# Side-chain replacements in a minibinder against the ribonuclease P protein

The target is the protein component of ribonuclease P from Pseudomonadota.

Target sequence: MSRNPLGLPRDLRLRQPAAFRDTTRAGLKLRDALFTVYAAPNGLPHGRLGTAVSRRVSSKAVERNRIKRHIRESFRLHQSMLAGLDVVVIAHTAAAAAPSQARADALQRHWRTASSKCARC

Starting binder sequence: SMQDFLEELAILMLYYAAGSKSDRRAVMRELRRIYRNASSEERKQAVLETMEELREEYGADDQ

Here is the predicted structure of the unmutated complex.
């Protein structure tokens, strides 16, 4: 728990290759201009998050880390609705130029849809 | 579409980051296969950039 520099406890990070594969291969897929989000039930009392922000999104590591931090903070703030879900977020190139409120709004929409569609999967 | 293609590359990068050495070798083999079969120069370039990003982030010595 204390080793999570970005505010997410280690138990809330999606770290296992099989879980990545299961979520991205068979999970619910949600896409808009800024992000693609995959979600799948995990059978745990909490959610887990994986993030991808490649150099194609921004050549500046500071900007990529900022986007990752915003995704993780949004996930952390909505933890209760995301309990029981493995979630993978992929940023699109448009995410770097988007206002920070537009990224926040998009993530919140994705969380609500994933929670709604996956809570009873 | 090109967006779908880039998403597949991003998924492979996540699998690489989380994987064992054997998983990482498998990802590199898959990226080389995708490169050979890519239908456009834009797609080929995206694969090359992906492979380079993985090498820079995870080190060539330890791959």
């Amino acid at each position: 728990m204390s080793r999570n520099p970005l505010g997410l406890p280690r138990d809330l990070r999606l770290r296992q290759p099989a879980a990545f594969r299961d979520t991205t291969r068979a999970g619910l897929k949600l896409r808009d201009a800024l992000f693609t989000v995959y979600a799948a039930p995990n059978g745990l009392p909490h959610g887990r998050l994986g993030t991808a922000v490649s150099r194609r999104v921004s050549s500046k590591a500071v900007e990529r880390n900022r986007i990752k931090r915003h995704i993780r903070e949004s996930f952390r703030l909505h933890q209760s609705m995301l309990a029981g879900l493995d979630v993978v977020v992929i940023a699109h190139t448009a995410a770097a130029a988007a206002p920070s409120q537009a990224r926040a709004d998009a993530l919140q929409r994705h969380w609500r849809t994933a929670s709604s569609k996956c809570a009873r999967c | 579409s090109m967006q779908d293609f880039l998403e597949e590359l991003a998924i492979l990068m996540l699998y690489y980051a989380a994987g064992s050495k054997s998983d990482r070798r498998a990802v590199m083999r898959e990226l080389r296969r995708i490169y050979r079969n890519a239908s456009s120069e834009e797609r080929k370039q995206a694969v090359l950039e992906t492979m380079e990003e993985l090498r820079e982030e995870y080190g060539a010595d330890d791959q």

All structures and binding outcomes below are computed predictions, and none has been measured experimentally.

## 1. Q3I+D4E+E56D

In the binder's first helix, Gln3 packs against and hydrogen-bonds to target His92, while Asp4 forms a salt bridge with target Arg31. In its third helix, Glu56 pairs with target Arg55. Relative to the starting design, the triple mutant is predicted to bind better, and it becomes the current lead.

Ile3 now rests on Arg31, which Glu4 only grazes. Asp56 keeps the salt bridge and also packs against Arg55, and binder Ala46 meets target Arg56. The added packing may help, but no single replacement can be credited.

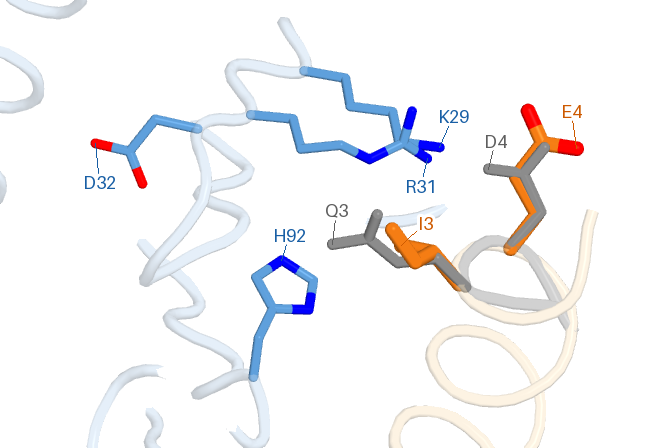
Q3I and D4E near target Lys29, Arg31, Asp32 and His92, with old side chains in gray, new ones in orange and target residues in blue. Here and below, any dashes link polar atoms that lie close in one sampled model; the discussion ignores those that don't recur across predictions.

## 2. E53Y

Binder Glu53, in the third helix, lies against target Ser54 and Arg55 and hydrogen-bonds to the Arg55 backbone. The model estimates that E53Y diminishes binding.

Tyr53 reaches target Arg64 and Lys68 and still touches Arg55, but the backbone bond and Ser54 contact disappear, as does the packing of binder Asp56. The ring probably suits this basic loop less well than glutamate does.

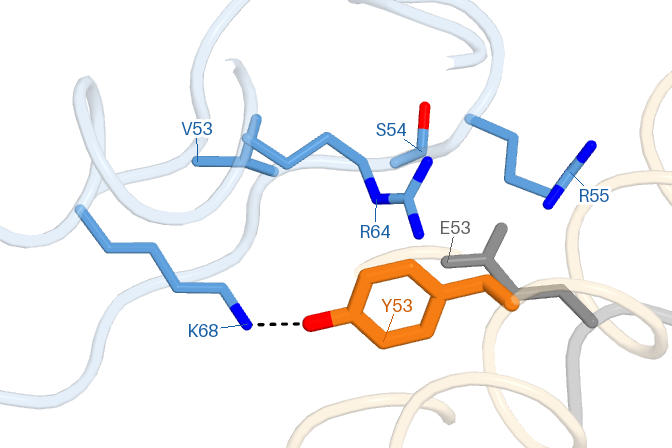
E53Y with target Ser54, Arg55, Arg64 and Lys68.

## 3. D56N

Here D56N is examined, at the binder aspartate that packs and pairs with target Arg55. Predicted binding is greatly diminished.

Asn56 holds no lasting contact with the target. Since asparagine is nearly the same size as aspartate, the missing negative charge is the likely cause.

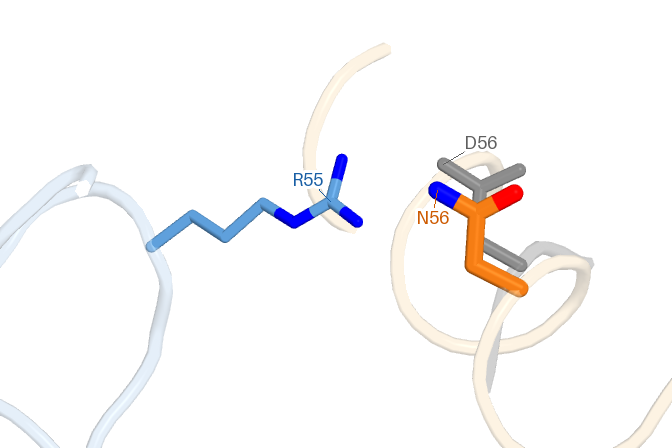
D56N beside target Arg55.

## 4. M13T

Met13, in the binder's first helix, only brushes target Ser54. If M13T is applied, binding is expected to stay roughly flat, so methionine is retained.

Thr13 makes no steady contact, suggesting that the original touch contributes little.

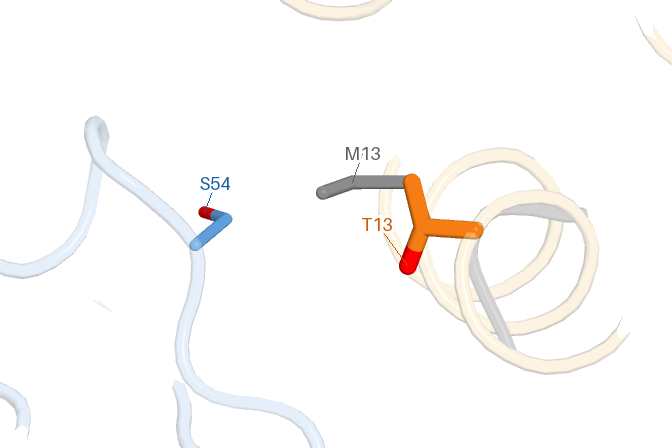
M13T near target Ser54.

## 5. E53D

This replacement shortens binder Glu53, which contacts target Ser54 and Arg55, while preserving its charge. The mutant is predicted to lose affinity.

Asp53 keeps the backbone hydrogen bond and even forms a salt bridge with Arg55. As with tyrosine, however, the Ser54 contact and the packing of binder Asp56 are lost, despite added packing from the first helix. Glutamate's length and shape seem to matter, beyond its charge.

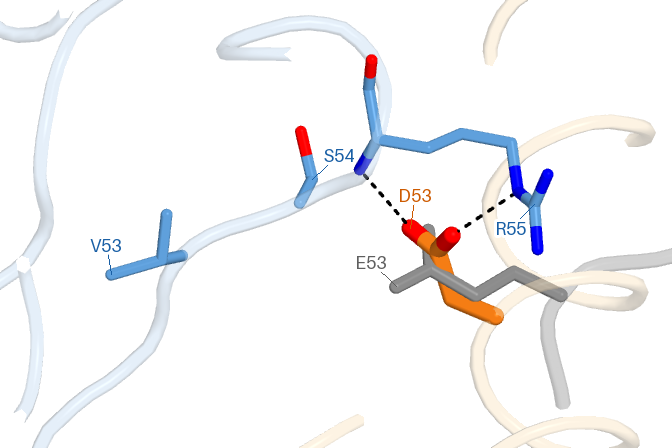
E53D with target Val53, Ser54 and Arg55.

## 6. G19P

Binder Gly19 sits in the loop after the first helix, in marginal contact with target Pro17. G19P sharply weakens predicted binding.

Pro19 has no stable target contact, binder Ala18 leaves target Phe20, and binder Ala46 leaves target Arg56. Proline's constrained backbone may distort a turn that glycine accommodates.

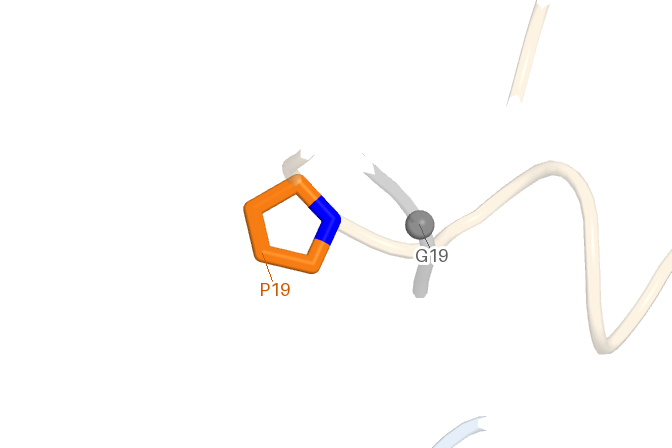
G19P, with the old binder laid onto the new pose and no target residue close enough to draw.

## 7. I11S

Ile11, midway along the binder's first helix, packs against target Thr24, Tyr38 and Ile90. Compared with the current lead, I11S is computed to bind far worse.

The model cannot place this mutant with confidence, so its contacts are unknown. A small polar serine plausibly leaves this largely hydrophobic patch unfilled.

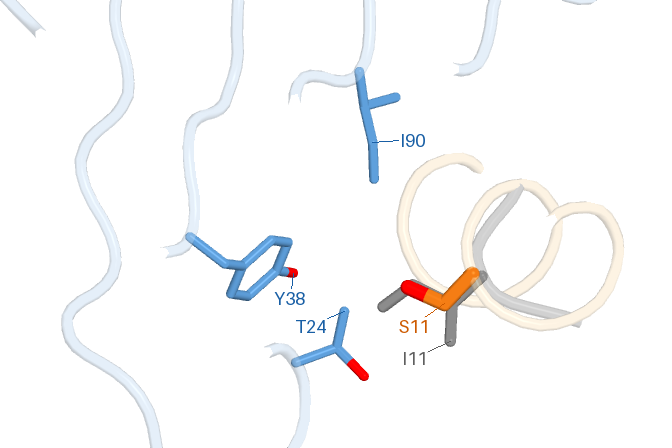
I11S with target Thr24, Tyr38 and Ile90.

## 8. A46V

Binder Ala46, in the third helix, touches target Arg56. By the model's estimate, A46V leaves binding about the same, and it is not carried forward.

Val46 touches the same arginine, so the extra bulk appears to be tolerated without benefit.

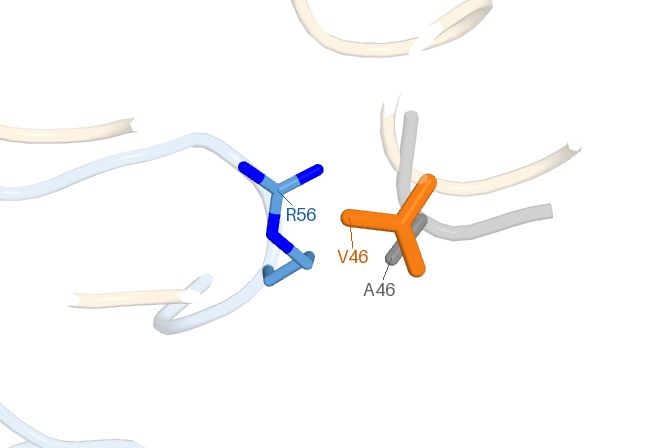
A46V beside target Arg56.

## 9. Y15I

The next mutant, Y15I, alters a first-helix tyrosine that, in the current lead, packs on target Phe20 and Arg21 and hydrogen-bonds to target Thr24. Predicted binding is greatly enhanced, and this mutant becomes the current lead.

Ile15 packs only on Arg21. Binder Asp23 now reaches target Pro17, while binder Ala46 releases target Arg56. The contacts alone do not explain so large a gain, although a smaller side chain may let this end of the binder settle closer.

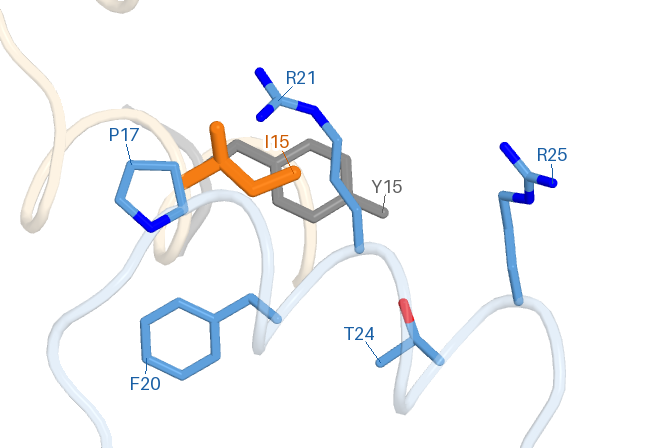
Y15I with target Pro17, Phe20, Arg21, Thr24 and Arg25.

## 10. M2E+I3E+A10D

Along the binder's first helix, Met2 skims target Arg56, Ile3 rests on target Arg31, and Ala10 packs against target Ile90. If all three become acidic, binding is expected to go down.

Glu2 has no steady partner and Glu3 scarcely reaches Arg31. Asp10 bonds to target Ser54 and pairs with Arg56, which loses its salt bridge to binder Glu49. Placing a charge against Ile90 or giving up the Ile3 packing could outweigh the new polar contacts, but these effects cannot be separated.

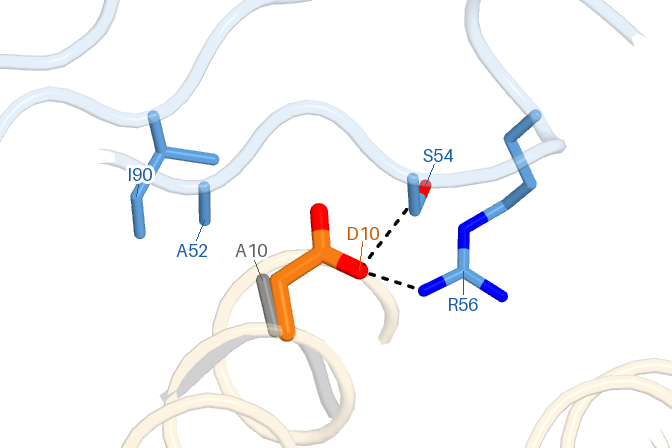
A10D with target Ala52, Ser54, Arg56 and Ile90.

## 11. F5H+R33Q+L54A

Binder Phe5, Arg33 and Leu54, one in each helix, have no consistent target contact. The mutant is predicted to keep about the affinity of the current lead, which stays in place.

The new residues also remain off the interface. Elsewhere, binder Glu30 and Glu57 pair with target Arg21 and Arg64, respectively, and binder Glu4 loses its bridge to target Arg31, with no evident net effect.

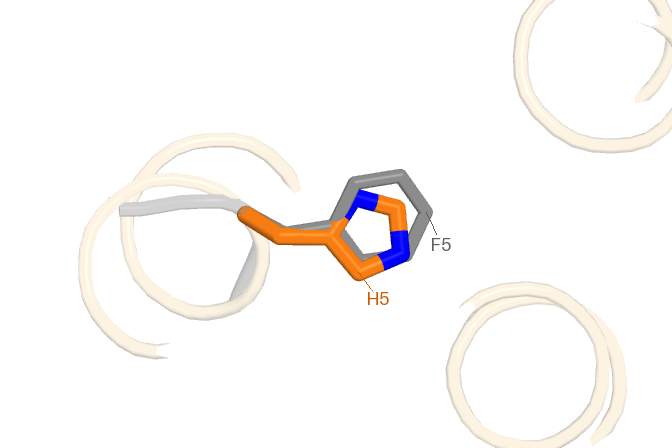
F5H, with no target residue near enough to draw.

## 12. E8R+S22A+Y58H

Binder Glu8, Ser22 and Tyr58 are likewise spread over the three helices and do not engage the target. Replacing them has little effect on predicted binding, and the changes are not kept.

None of the new side chains finds a partner, which probably explains the tolerance.

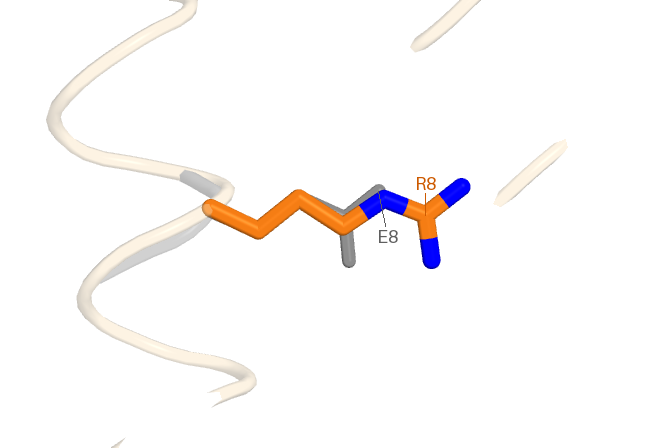
E8R, with no target residue within drawing distance.

## 13. I11N

This replacement puts an amide in place of binder Ile11, which covers target Thr24, Tyr38 and Ile90. Against the current lead, the mutant's predicted binding is far worse.

Asn11 retains only the Thr24 contact. Together with the serine mutant, this suggests that Tyr38 and Ile90 need a substantial nonpolar partner.

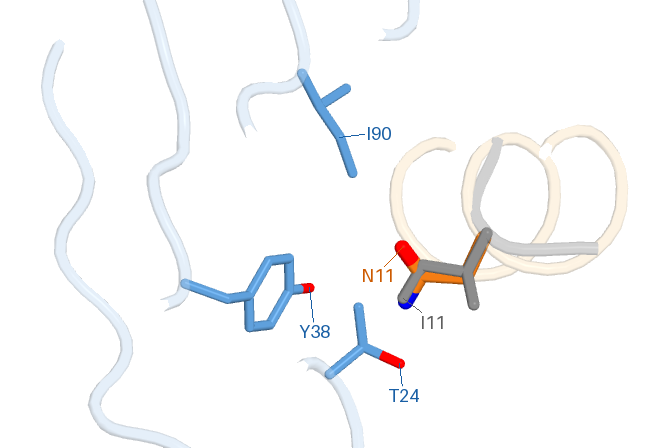
I11N with target Thr24, Tyr38 and Ile90.

## 14. K21Q+S22A+R24K

Binder Lys21, Ser22 and Arg24 lie early in the second helix, without lasting target contacts. The model estimates essentially unchanged binding for this mutant, and the current lead stands.

The replacements stay clear of the target too. A salt bridge appears between binder Glu57 and target Arg64, again without apparent benefit.

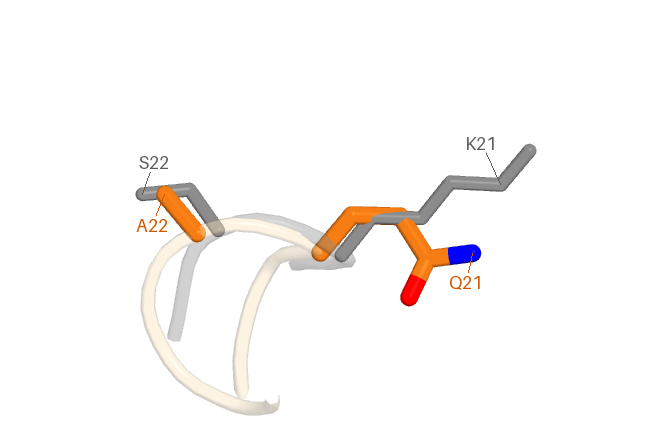
K21Q and S22A, with no target residue close enough to show.

## 15. E8R

Here the charge reversal at binder Glu8, a first-helix residue with no steady target partner, is examined alone. Predicted binding is largely unaffected, so glutamate stays.

Arg8 also makes no contact. Even against this arginine-rich target, charge seems to matter little at a position outside the interface.

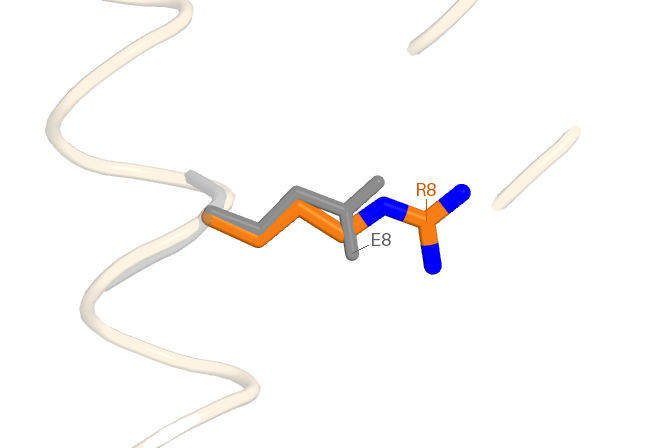
E8R alone, with no target residue near enough to show.

## 16. L14M+E53Y+D56V

Binder Leu14, in the first helix, packs on target Phe20 and Ala52, while binder Glu53 and Asp56 both hold target Arg55. If these replacements are applied together, binding is expected to fall steeply.

Met14 extends its contacts to target Thr51, Val88 and Ile90, and Tyr53 again reaches target Arg64 and Lys68. Val56 makes no steady contact, and binder Glu57 loses its bridge to Arg55. Given the earlier E53Y and D56N results, stripping acidic partners from Arg55 is the likely cause. The effect of L14M alone remains unknown.

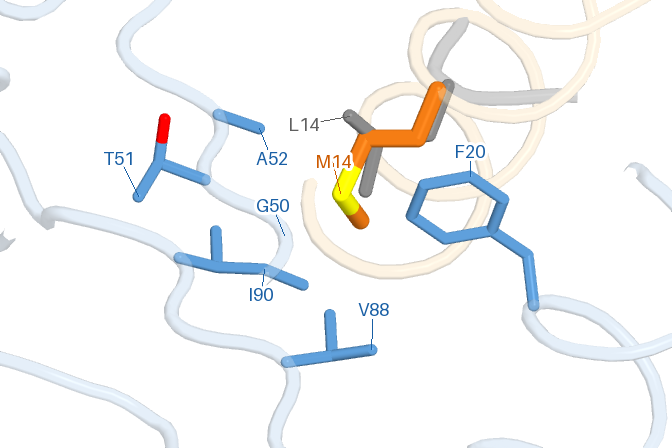
L14M with target Phe20, Thr51, Ala52, Val88 and Ile90.

## What the predictions favor

The best design carries Q3I+D4E+Y15I+E56D. It is predicted to bind far better than the starting design, and its interface is modelled with confidence.

Final binder sequence: SMIEFLEELAILMLIYAAGSKSDRRAVMRELRRIYRNASSEERKQAVLETMEELRDEYGADDQ

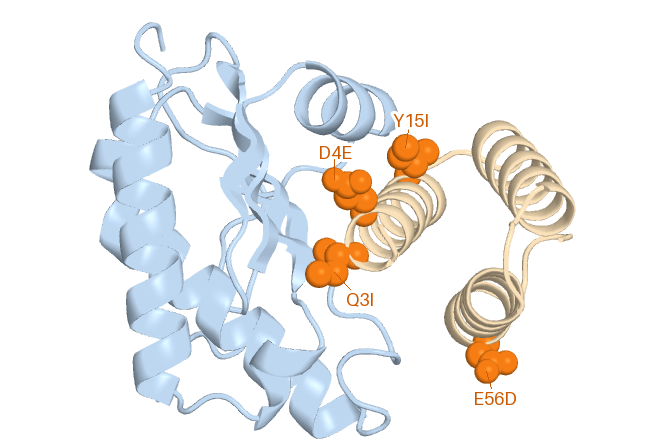
The final complex, with the target in pale blue, the binder in pale orange and side chains that differ from the start as orange spheres.

The predictions favor a nonpolar face on the binder's first helix. Ile11 covers target Thr24, Tyr38 and Ile90, supported by Ala10, Leu14 and Ala18 over the patch that includes target Ile90, Ala52 and Phe20. At binder position 15, beside target Arg21, isoleucine is strongly preferred to tyrosine.

Acidic side chains flank this face. On the binder, Glu53, Asp56 and Glu57 gather around target Arg55, with glutamate favored at 53 and a negative charge at 56. Binder Glu49 pairs with target Arg56, Glu7 with target Lys29 and Arg31, Glu4 with Arg31, and Asp23 with Arg21, although these pairings are not tested individually.

The models disfavor polar residues at binder position 11, proline at 19, tyrosine or aspartate at 53, neutral residues at 56, and acids introduced together at 2, 3 and 10. Changes away from the interface bring no predicted gain, and extra contacts do not appear to compensate for disturbing the hydrophobic patch or the acidic grip on target Arg55.